Biochemist: The target is a LysM domain-containing protein from Pseudonocardiaceae: MAALAAAAISLVYLQASGISGVPDRTTTAHVQVGETLRDVAERSAPGSDPEAVAERISELNGLGGPDAVVRPGQALTVPDGLPAP

The starting antibody Fv is: VH: QVQLQQPGAELVKPGASVKLSCKASGYNFAIYWMNWVKQRPGQGLEWIGNILPHNNIINYNERFKSKATLTVDTSSSTAYMQLSSLTSDDSAVYYCARLPRYMGGGAYWGQGTLVTVSA VL: EIVMTQAAPSVPVTPGESVSISCRSSKSLLYSNGNSYLYWFLQRPGQSPQLLIYRASNRASGVPDRFSGSGSGTAFTLRISRVEAEDVGVYYCLQYVVTSSTFGAGTKLELK

Modelled complex:
Amino acid sequence: MAALAAAAISLVYLQASGISGVPDRTTTAHVQVGETLRDVAERSAPGSDPEAVAERISELNGLGGPDAVVRPGQALTVPDGLPAP
Amino acid sequence: QVQLQQPGAELVKPGASVKLSCKASGYNFAIYWMNWVKQRPGQGLEWIGNILPHNNIINYNERFKSKATLTVDTSSSTAYMQLSSLTSDDSAVYYCARLPRYMGGGAYWGQGTLVTVSA
Amino acid sequence: EIVMTQAAPSVPVTPGESVSISCRSSKSLLYSNGNSYLYWFLQRPGQSPQLLIYRASNRASGVPDRFSGSGSGTAFTLRISRVEAEDVGVYYCLQYVVTSSTFGAGTKLELK
């Protein structure tokens, strides 16, 4: 009962934080070797649609669209969709 | 509530410059592109360019690169566009706008500043 | 440079009719994610433009469901069912990604 209630509360919280699509809060992420823009999106805001997050990352960094190529070590401003540490 | 506030009008002489302002409120000014759009009387909309305040990345329509200069003052949440070497062709309404990219949200437009270039 | 063409400069309409407004781009607006970055705006007389449709087919908040967008790539349509008097104005398509943007010349919707 408690585990299901905690999971339900977590789902409602994630859903509320993603209601407008992508979080406004931002942080910096560095592109890892072999990552695409979508890979960065999936790890920075896993509770949001990764396609939407990738579009926002491209916008925040002036990259010209979701198909932009990124390089290892590149610093990007990204939506912060992770729980606070 | 997102608002973009522009002065109503500017009267300027040919050959001079004018600096138009757009004061933003109700959102995080630093992380959204500010766009500028020209509309001559009875004519269509022309995109001039945009600027992202947090890192000062600027894009210009090539037709306006020698005419317009975009800047921001993040501390006052204000975007600026300077128009140089004014001619009668520059007489128009100039809008600032925050345009959407994803997941809905709105587009937000200022009321526009009417620039009149007259001797 | 991407050219946006709205072939009809005006469309006369009787209230209650349905109409379509076309927009074409000189290059595909379709990205690998399946989105076409095409937007529709209405500018009523004396007003700032108002967003109707984003990314080709999605209605903006508060826009009545009689407005719908369709199309992908290079050809797009705004459809207005059961036109009302307050729908008069100029309709613009816009291609917009951060680095590049172009408006169509506009299509004026007029009451007959």
């Amino acid at each position: 009962m408690a585990a299901l209630a905690a999971a339900a509360i977590s789902l409602v919280y994630l859903q509320a934080s993603g209601i407008s699509g992508v979080p406004d809060r931002t942080t910096t992420a560095h592109v890892q070797v072999g990552e695409t823009l979508r890979d960065v999106a999936e790890r920075s805001a896993p509770g949001s649609d990764p396609e939407a997050v990738a579009e926002r990352i491209s916008e925040l960094n002036g990259l010209g669209g979701p198909d932009a190529v990124v390089r290892p070590g590149q610093a990007l401003t990204v939506p912060d969709g992770l729980p606070a540490p | 509530q997102v608002q973009l506030q522009q002065p109503g009008a500017e009267l300027v002489k040919p050959g001079a410059s004018v600096k138009l302002s757009c004061k933003a409120s109700g959102y995080n000014f630093a992380i959204y592109w500010m766009n500028w759009v020209k509309q001559r009387p009875g004519q269509g909309l022309e995109w001039i360019g945009n600027i992202l305040p947090h890192n000062n990345i600027i894009n210009y329509n090539e037709r306006f690169k020698s005419k317009a200069t975009l800047t921001v003052d993040t501390s006052s949440s204000t975007a600026y566009m300077q128009l140089s070497s004014l001619t009668s062709d520059d007489s128009a309404v100039y809008y600032c706008a925050r345009l959407p990219r994803y997941m809905g949200g709105g587009a937000y437009w200022g009321q526009g500043t009417l620039v009149t270039v007259s001797a | 440079e991407i050219v946006m063409t709205q072939a009809a400069p005006s469309v006369p309409v009787t209230p209650g009719e349905s109409v379509s407004i076309s927009c074409r781009s000189s290059k595909s607006l379709l990205y690998s994610n399946g989105n076409s970055y095409l937007y529709w705006f209405l500018q009523r007389p004396g007003q700032s433009p108002q967003l109707l449709i984003y990314r080709a087919s999605n209605r903006a908040s508060g826009v009545p469901d009689r407005f719908s967008g369709s199309g992908s790539g290079t050809a797009f349509t705004l459809r207005i069912s059961r036109v009302e008097a307050e729908d008069v104005g100029v309709y613009y398509c816009l291609q917009y990604v951060v680095t590049s943007s172009t408006f169509g010349a506009g299509t004026k919707l007029e009451l007959k």

Where do they meet?

Structural biologist: Numbering each chain sequentially, the site covers the target's helical stretch from E51 to N61, the following loop through D67, and residues around D24 and T77. It is rich in acidic side chains. All structures and binding changes here are computed, not measured.

Biochemist: What does the first step, heavy-chain I31E, do?

Structural biologist: It is predicted to destabilize the complex greatly. Heavy-chain I31 rests against target D24, and its backbone hydrogen-bonds to target R56. The variant has no reliable pose, but repulsion between glutamate and D24 is a plausible cause.

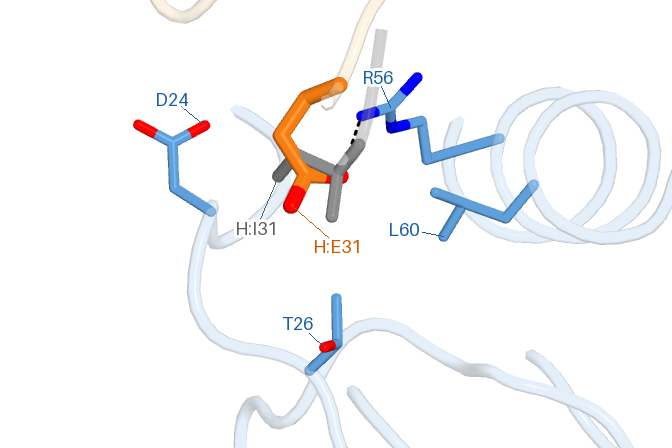
Heavy-chain I31E, with the old side chain gray, the new one orange, and target D24, T26, R56 and L60 blue. Throughout, dashed lines are the polar contacts of just the one model drawn; the text follows the consensus of the predictions, so the two can differ.

Biochemist: And heavy-chain Y32S/I57V?

Structural biologist: A large destabilization is predicted. Originally, the tyrosine hydrogen-bonds to target D24 and the isoleucine touches target N61. Shorter side chains may not reach, though the variant cannot be placed with confidence.

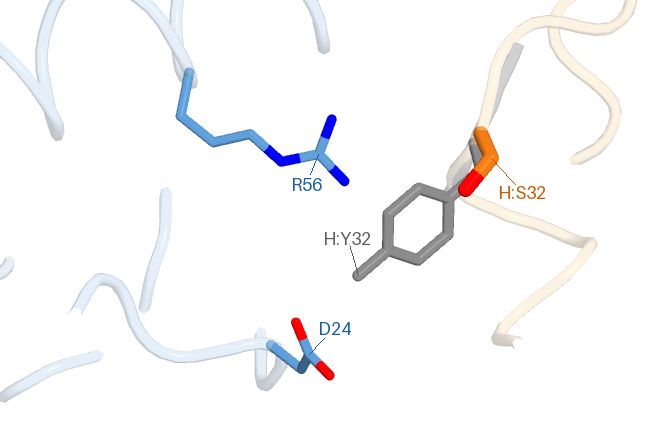
Heavy-chain Y32S beside target D24 and R56.

Biochemist: What about heavy-chain W33F/light-chain Y37K?

Structural biologist: The pair is predicted to destabilize the complex severely. The tryptophan hydrogen-bonds to the target's E59 backbone, which phenylalanine's ring cannot do, while the tyrosine hydrogen-bonds to target E55 and lies against P66. No dependable pose emerges to show what replaces these contacts.

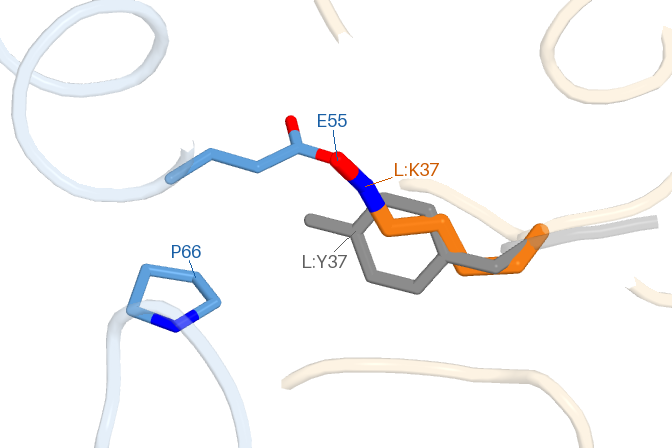
Light-chain Y37K with target E55 and P66.

Biochemist: How does heavy-chain Y102F fare?

Structural biologist: Predicted stability is essentially unchanged, so tyrosine stays. Phenylalanine still leans on target E55 and adds packing and a backbone hydrogen bond with E59. The hydroxyl seems dispensable in this setting.

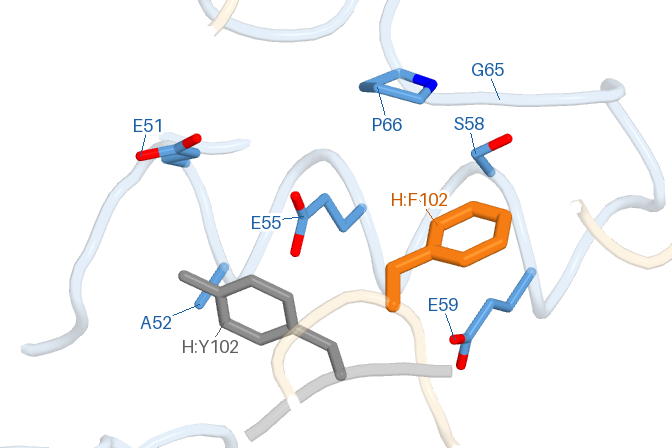
Heavy-chain Y102F among target E55, S58, E59 and P66.

Biochemist: And heavy-chain I57V/light-chain N33A?

Structural biologist: Together they are predicted to destabilize the complex sharply. Alanine cannot reproduce the asparagine's hydrogen bond to target E55 and offers less surface to E51 and P66, while valine shortens the side chain at target N61. The pose is uncertain, and either mutation could be responsible.

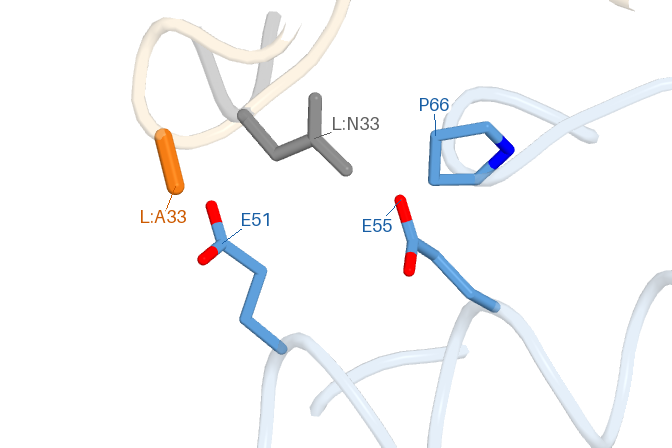
Light-chain N33A, overlaid on the earlier pose, near target E51, E55 and P66.

Biochemist: What happens with heavy-chain M103Y?

Structural biologist: It is predicted to stabilize the complex, and this variant becomes the incumbent. Methionine touches only target A52. Tyrosine keeps that contact, reaches target V22 and R56, and hydrogen-bonds through its backbone to E55. Its broad ring probably covers this patch more fully.

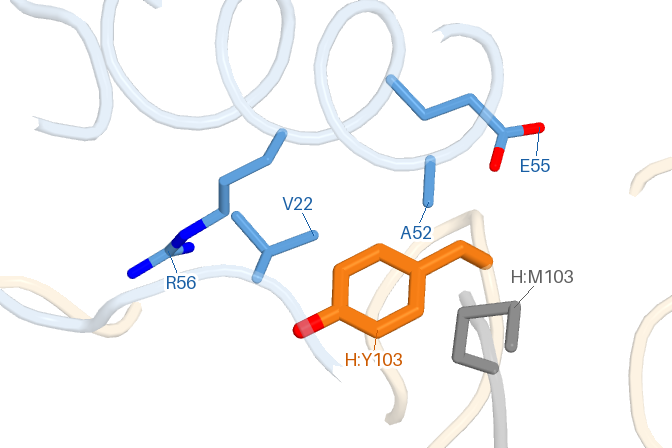
Heavy-chain M103Y, with the earlier binder overlaid on the variant's pose, near target V22, A52, E55 and R56.

Biochemist: What about light-chain S32A?

Structural biologist: The prediction is about level, and serine remains. Alanine loses the side-chain hydrogen bond to target D67 but keeps the backbone one, suggesting that the hydroxyl adds little.

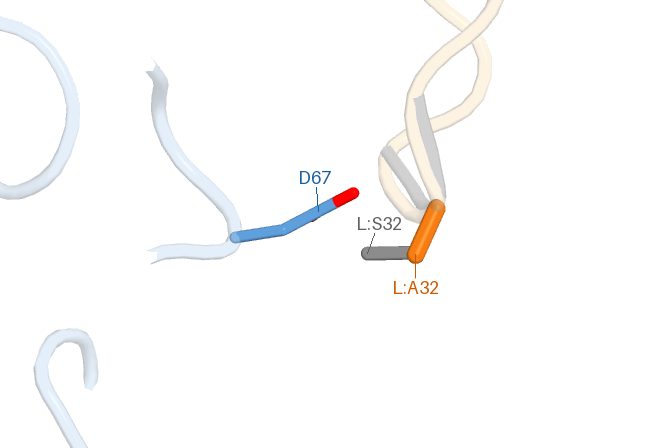
Light-chain S32A beside target D67.

Biochemist: And light-chain Y37K alone?

Structural biologist: That mutation is predicted to destabilize the complex. Tyrosine's hydrogen bond to target E55 and its packing against E55 and P66 vanish, and lysine finds no lasting partner. A complementary charge apparently cannot replace a well-placed ring and hydroxyl.

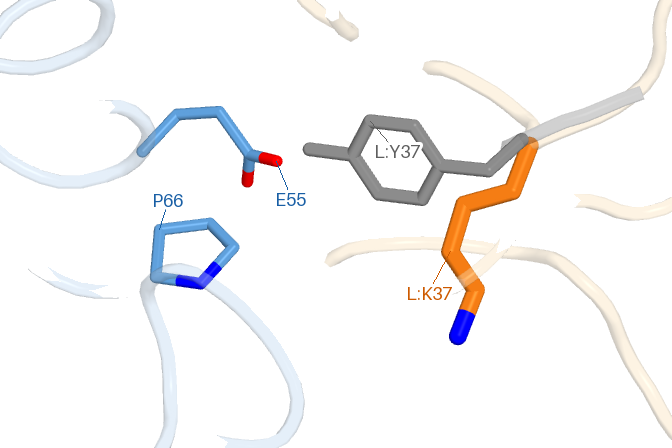
Light-chain Y37K near target E55 and P66.

Biochemist: How about light-chain N35K/A60Q?

Structural biologist: Stabilization is predicted, and both mutations join the incumbent. Where asparagine hydrogen-bonds to target E55, lysine lies against it and forms a salt bridge. Light-chain position 60 has no persistent target contact before or after, so lysine is the likelier contributor, although this step does not isolate it.

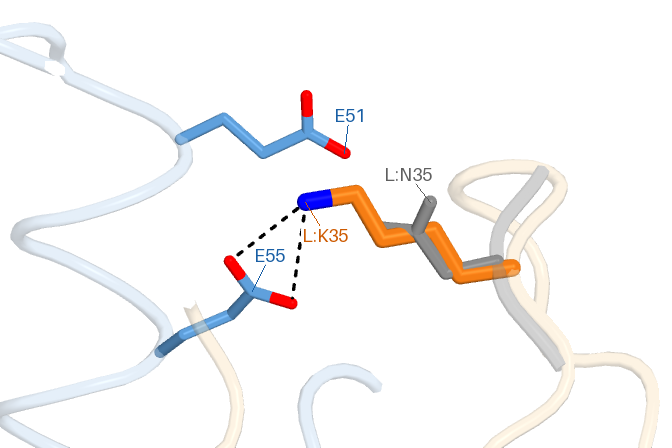
Light-chain N35K with target E51 and E55.

Biochemist: What comes of heavy-chain W33S/P100S?

Structural biologist: This step is predicted to destabilize the complex. The tryptophan's contacts with target G62 and the E59 backbone disappear, and heavy-chain S100 only grazes E59. The proline has no steady contact itself, but replacing it may loosen CDR-H3.

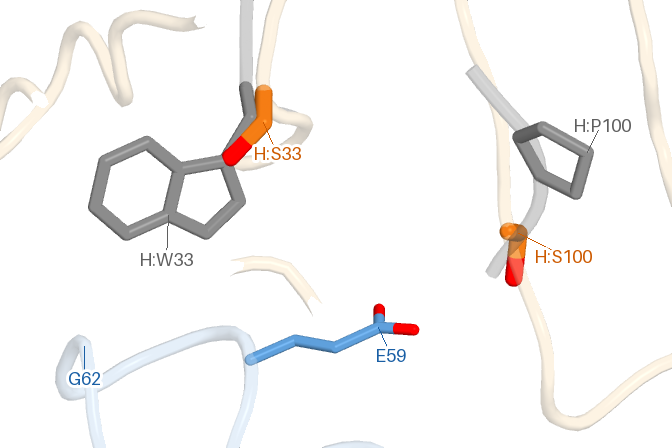
Heavy-chain W33S/P100S near target E59 and G62.

Biochemist: And light-chain V98Y/T99V?

Structural biologist: The complex is predicted to be destabilized. Light-chain position 98 trades target G62 for E59, and position 99 keeps target G64 but loses L63. Heavy-chain Y102 also loses hydrogen bonds to target E59 and L63, so the added bulk may disturb CDR-H3.

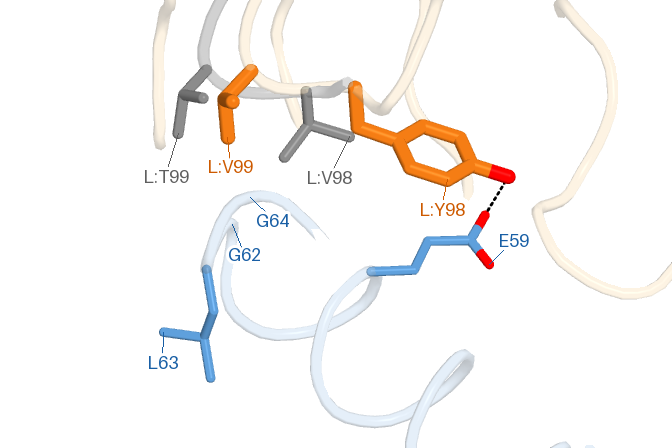
Light-chain V98Y/T99V with target E59, G62, L63 and G64.

Biochemist: What does light-chain Y31S do?

Structural biologist: It is predicted to destabilize the complex strongly. The ring lies against target P66 and D67, which serine scarcely reaches, and light-chain N33 and K35 lose packing too. Aromatic faces suit proline rings, which probably explains tyrosine's value here.

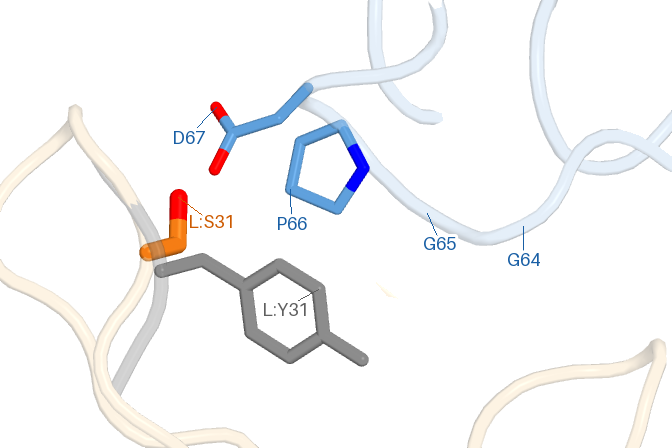
Light-chain Y31S beside target G64, G65, P66 and D67.

Biochemist: And heavy-chain W33S/light-chain V98T?

Structural biologist: This pair is predicted to stabilize the complex, and both mutations enter the incumbent. Their own contacts don't explain it: serine loses the tryptophan's hold on target E59 and G62, and threonine leaves G62 to brush G64. However, heavy-chain H54 and R101 gain hydrogen bonds to the target backbone at L60 and L63, respectively, so the interface may settle differently.

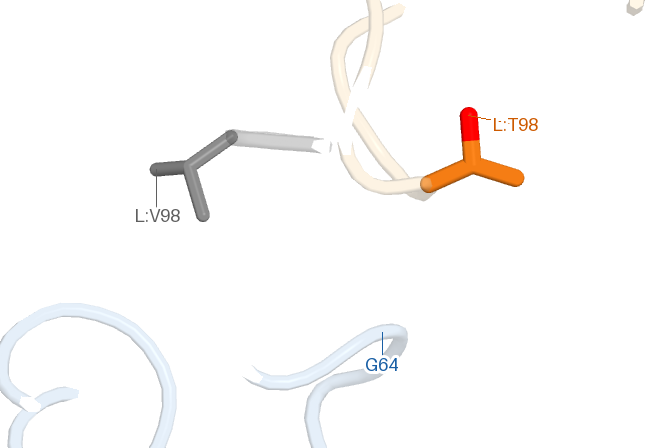
Light-chain V98T, with the earlier binder overlaid on the variant's pose, near target G64.

Biochemist: What about heavy-chain Y32E/light-chain N33R?

Structural biologist: The prediction is a large destabilization. Glutamate forms a salt bridge with target R56, and arginine with target E51. But the tyrosine's hydrogen bond to target D24 is gone, and arginine approaches the target's positive R38. Those costs may outweigh the new charge pairs.

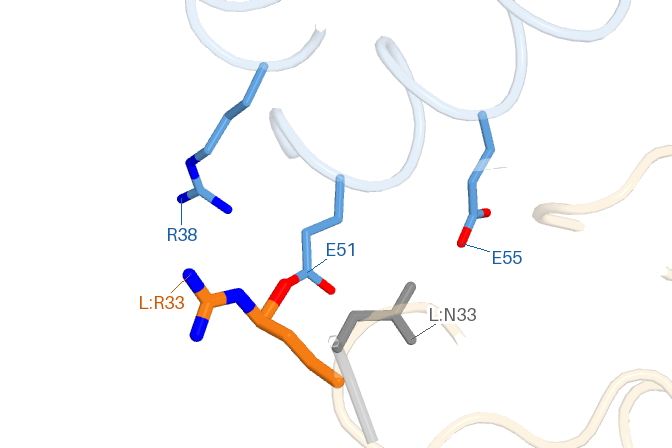
Light-chain N33R among target R38, E51 and E55.

Biochemist: How does heavy-chain Y32H/light-chain Y37M fare?

Structural biologist: It is predicted to destabilize the complex greatly. Histidine preserves the hydrogen bond to target D24 but not the packing against R56, and methionine holds neither target E55 nor P66. Either loss could matter.

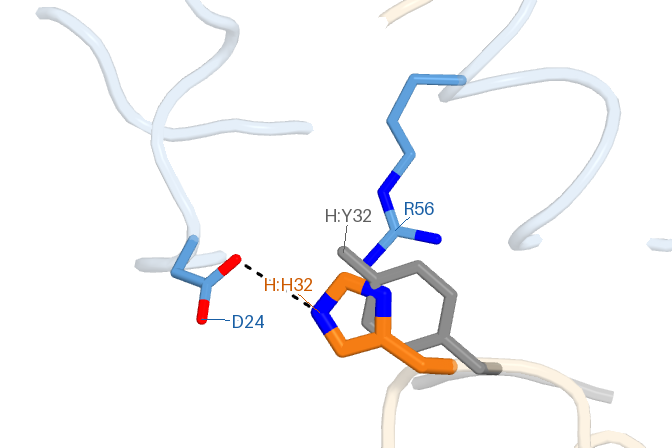
Heavy-chain Y32H with target D24 and R56.

Biochemist: And heavy-chain Y103G/light-chain Y37L?

Structural biologist: Severe destabilization is expected. Glycine gives up the ring's contacts with target V22, A52 and R56 and only skims E59, while leucine loses target E55 and P66. Glycine may also make CDR-H3 more flexible.

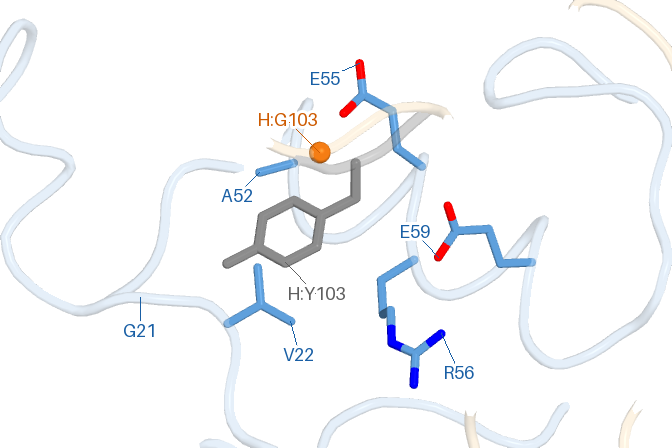
Heavy-chain Y103G near target V22, A52, R56 and E59.

Biochemist: What happens with heavy-chain I57W/light-chain T99Y?

Structural biologist: These are predicted to destabilize the complex sharply. Both original residues touch the target only lightly. Tryptophan settles against target G62 and tyrosine grazes L63, but heavy-chain R101 and Y102 lose hydrogen bonds to target L63 and E59, respectively. The larger rings may displace CDR-H3.

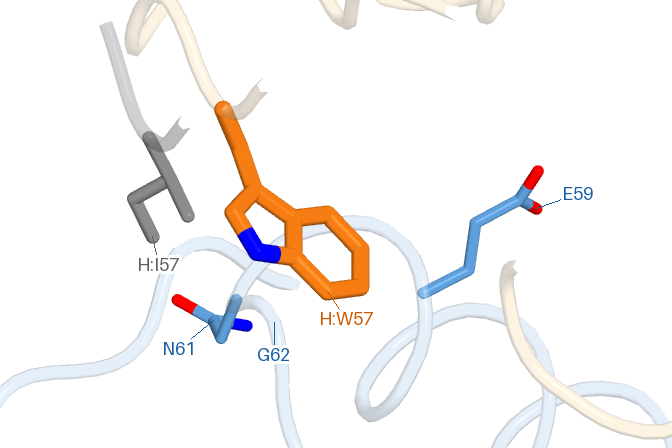
Heavy-chain I57W beside target E59, N61 and G62.

Biochemist: And light-chain Y37L alone?

Structural biologist: By itself it is predicted to destabilize the complex greatly. Leucine retains neither the hydrogen bond to target E55 nor the packing against E55 and P66. Hydrophobicity alone appears insufficient without tyrosine's reach and hydroxyl.

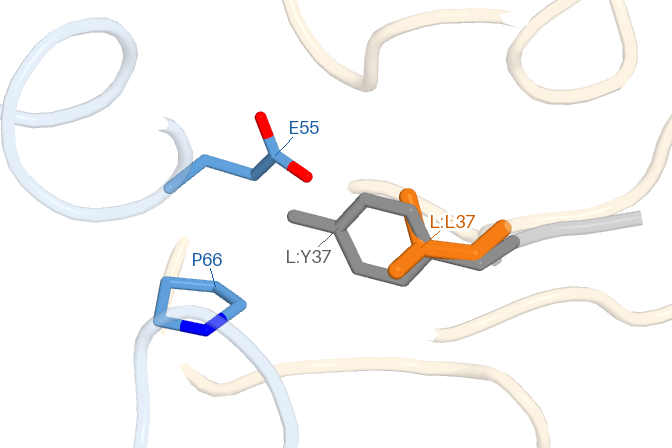
Light-chain Y37L with target E55 and P66.

Biochemist: Which design is best overall?

Structural biologist: The incumbent with heavy-chain W33S/M103Y and light-chain N35K/A60Q/V98T, whose complex is modelled with confidence and predicted to be far more stable than the starting one: VH: QVQLQQPGAELVKPGASVKLSCKASGYNFAIYSMNWVKQRPGQGLEWIGNILPHNNIINYNERFKSKATLTVDTSSSTAYMQLSSLTSDDSAVYYCARLPRYYGGGAYWGQGTLVTVSA VL: EIVMTQAAPSVPVTPGESVSISCRSSKSLLYSNGKSYLYWFLQRPGQSPQLLIYRASNRQSGVPDRFSGSGSGTAFTLRISRVEAEDVGVYYCLQYVTTSSTFGAGTKLELK

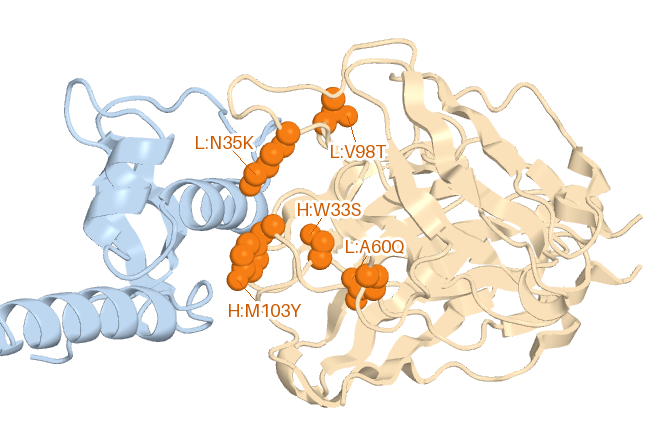
The final complex, with the target pale blue, the binder pale orange and the mutated side chains as orange spheres.

Biochemist: So what does this target want from a binder?

Structural biologist: The predictions favor tyrosines spread over the helix and nearby loops. Heavy-chain Y103 covers target V22, A52 and R56, while heavy-chain Y32 links target D24 and R56. Heavy-chain Y102 lies along target E55 and E59, where phenylalanine also serves in the starting design. Light-chain Y31 and Y37 meet target P66, with Y37 also hydrogen-bonding to E55. Light-chain K35 supplies a positive charge for target E51 and E55, and heavy-chain I31 offers a nonpolar surface to target D24 and L60.

They disfavor glutamate at heavy-chain position 31 and removing the rings at light-chain 31 or 37. Paired mutations also caution against arginine at light-chain 33 and bulky rings at heavy-chain 57 or light-chain 98 and 99. Serine at heavy-chain 33 depends on context: it is favored alongside light-chain V98T, but not alongside heavy-chain P100S.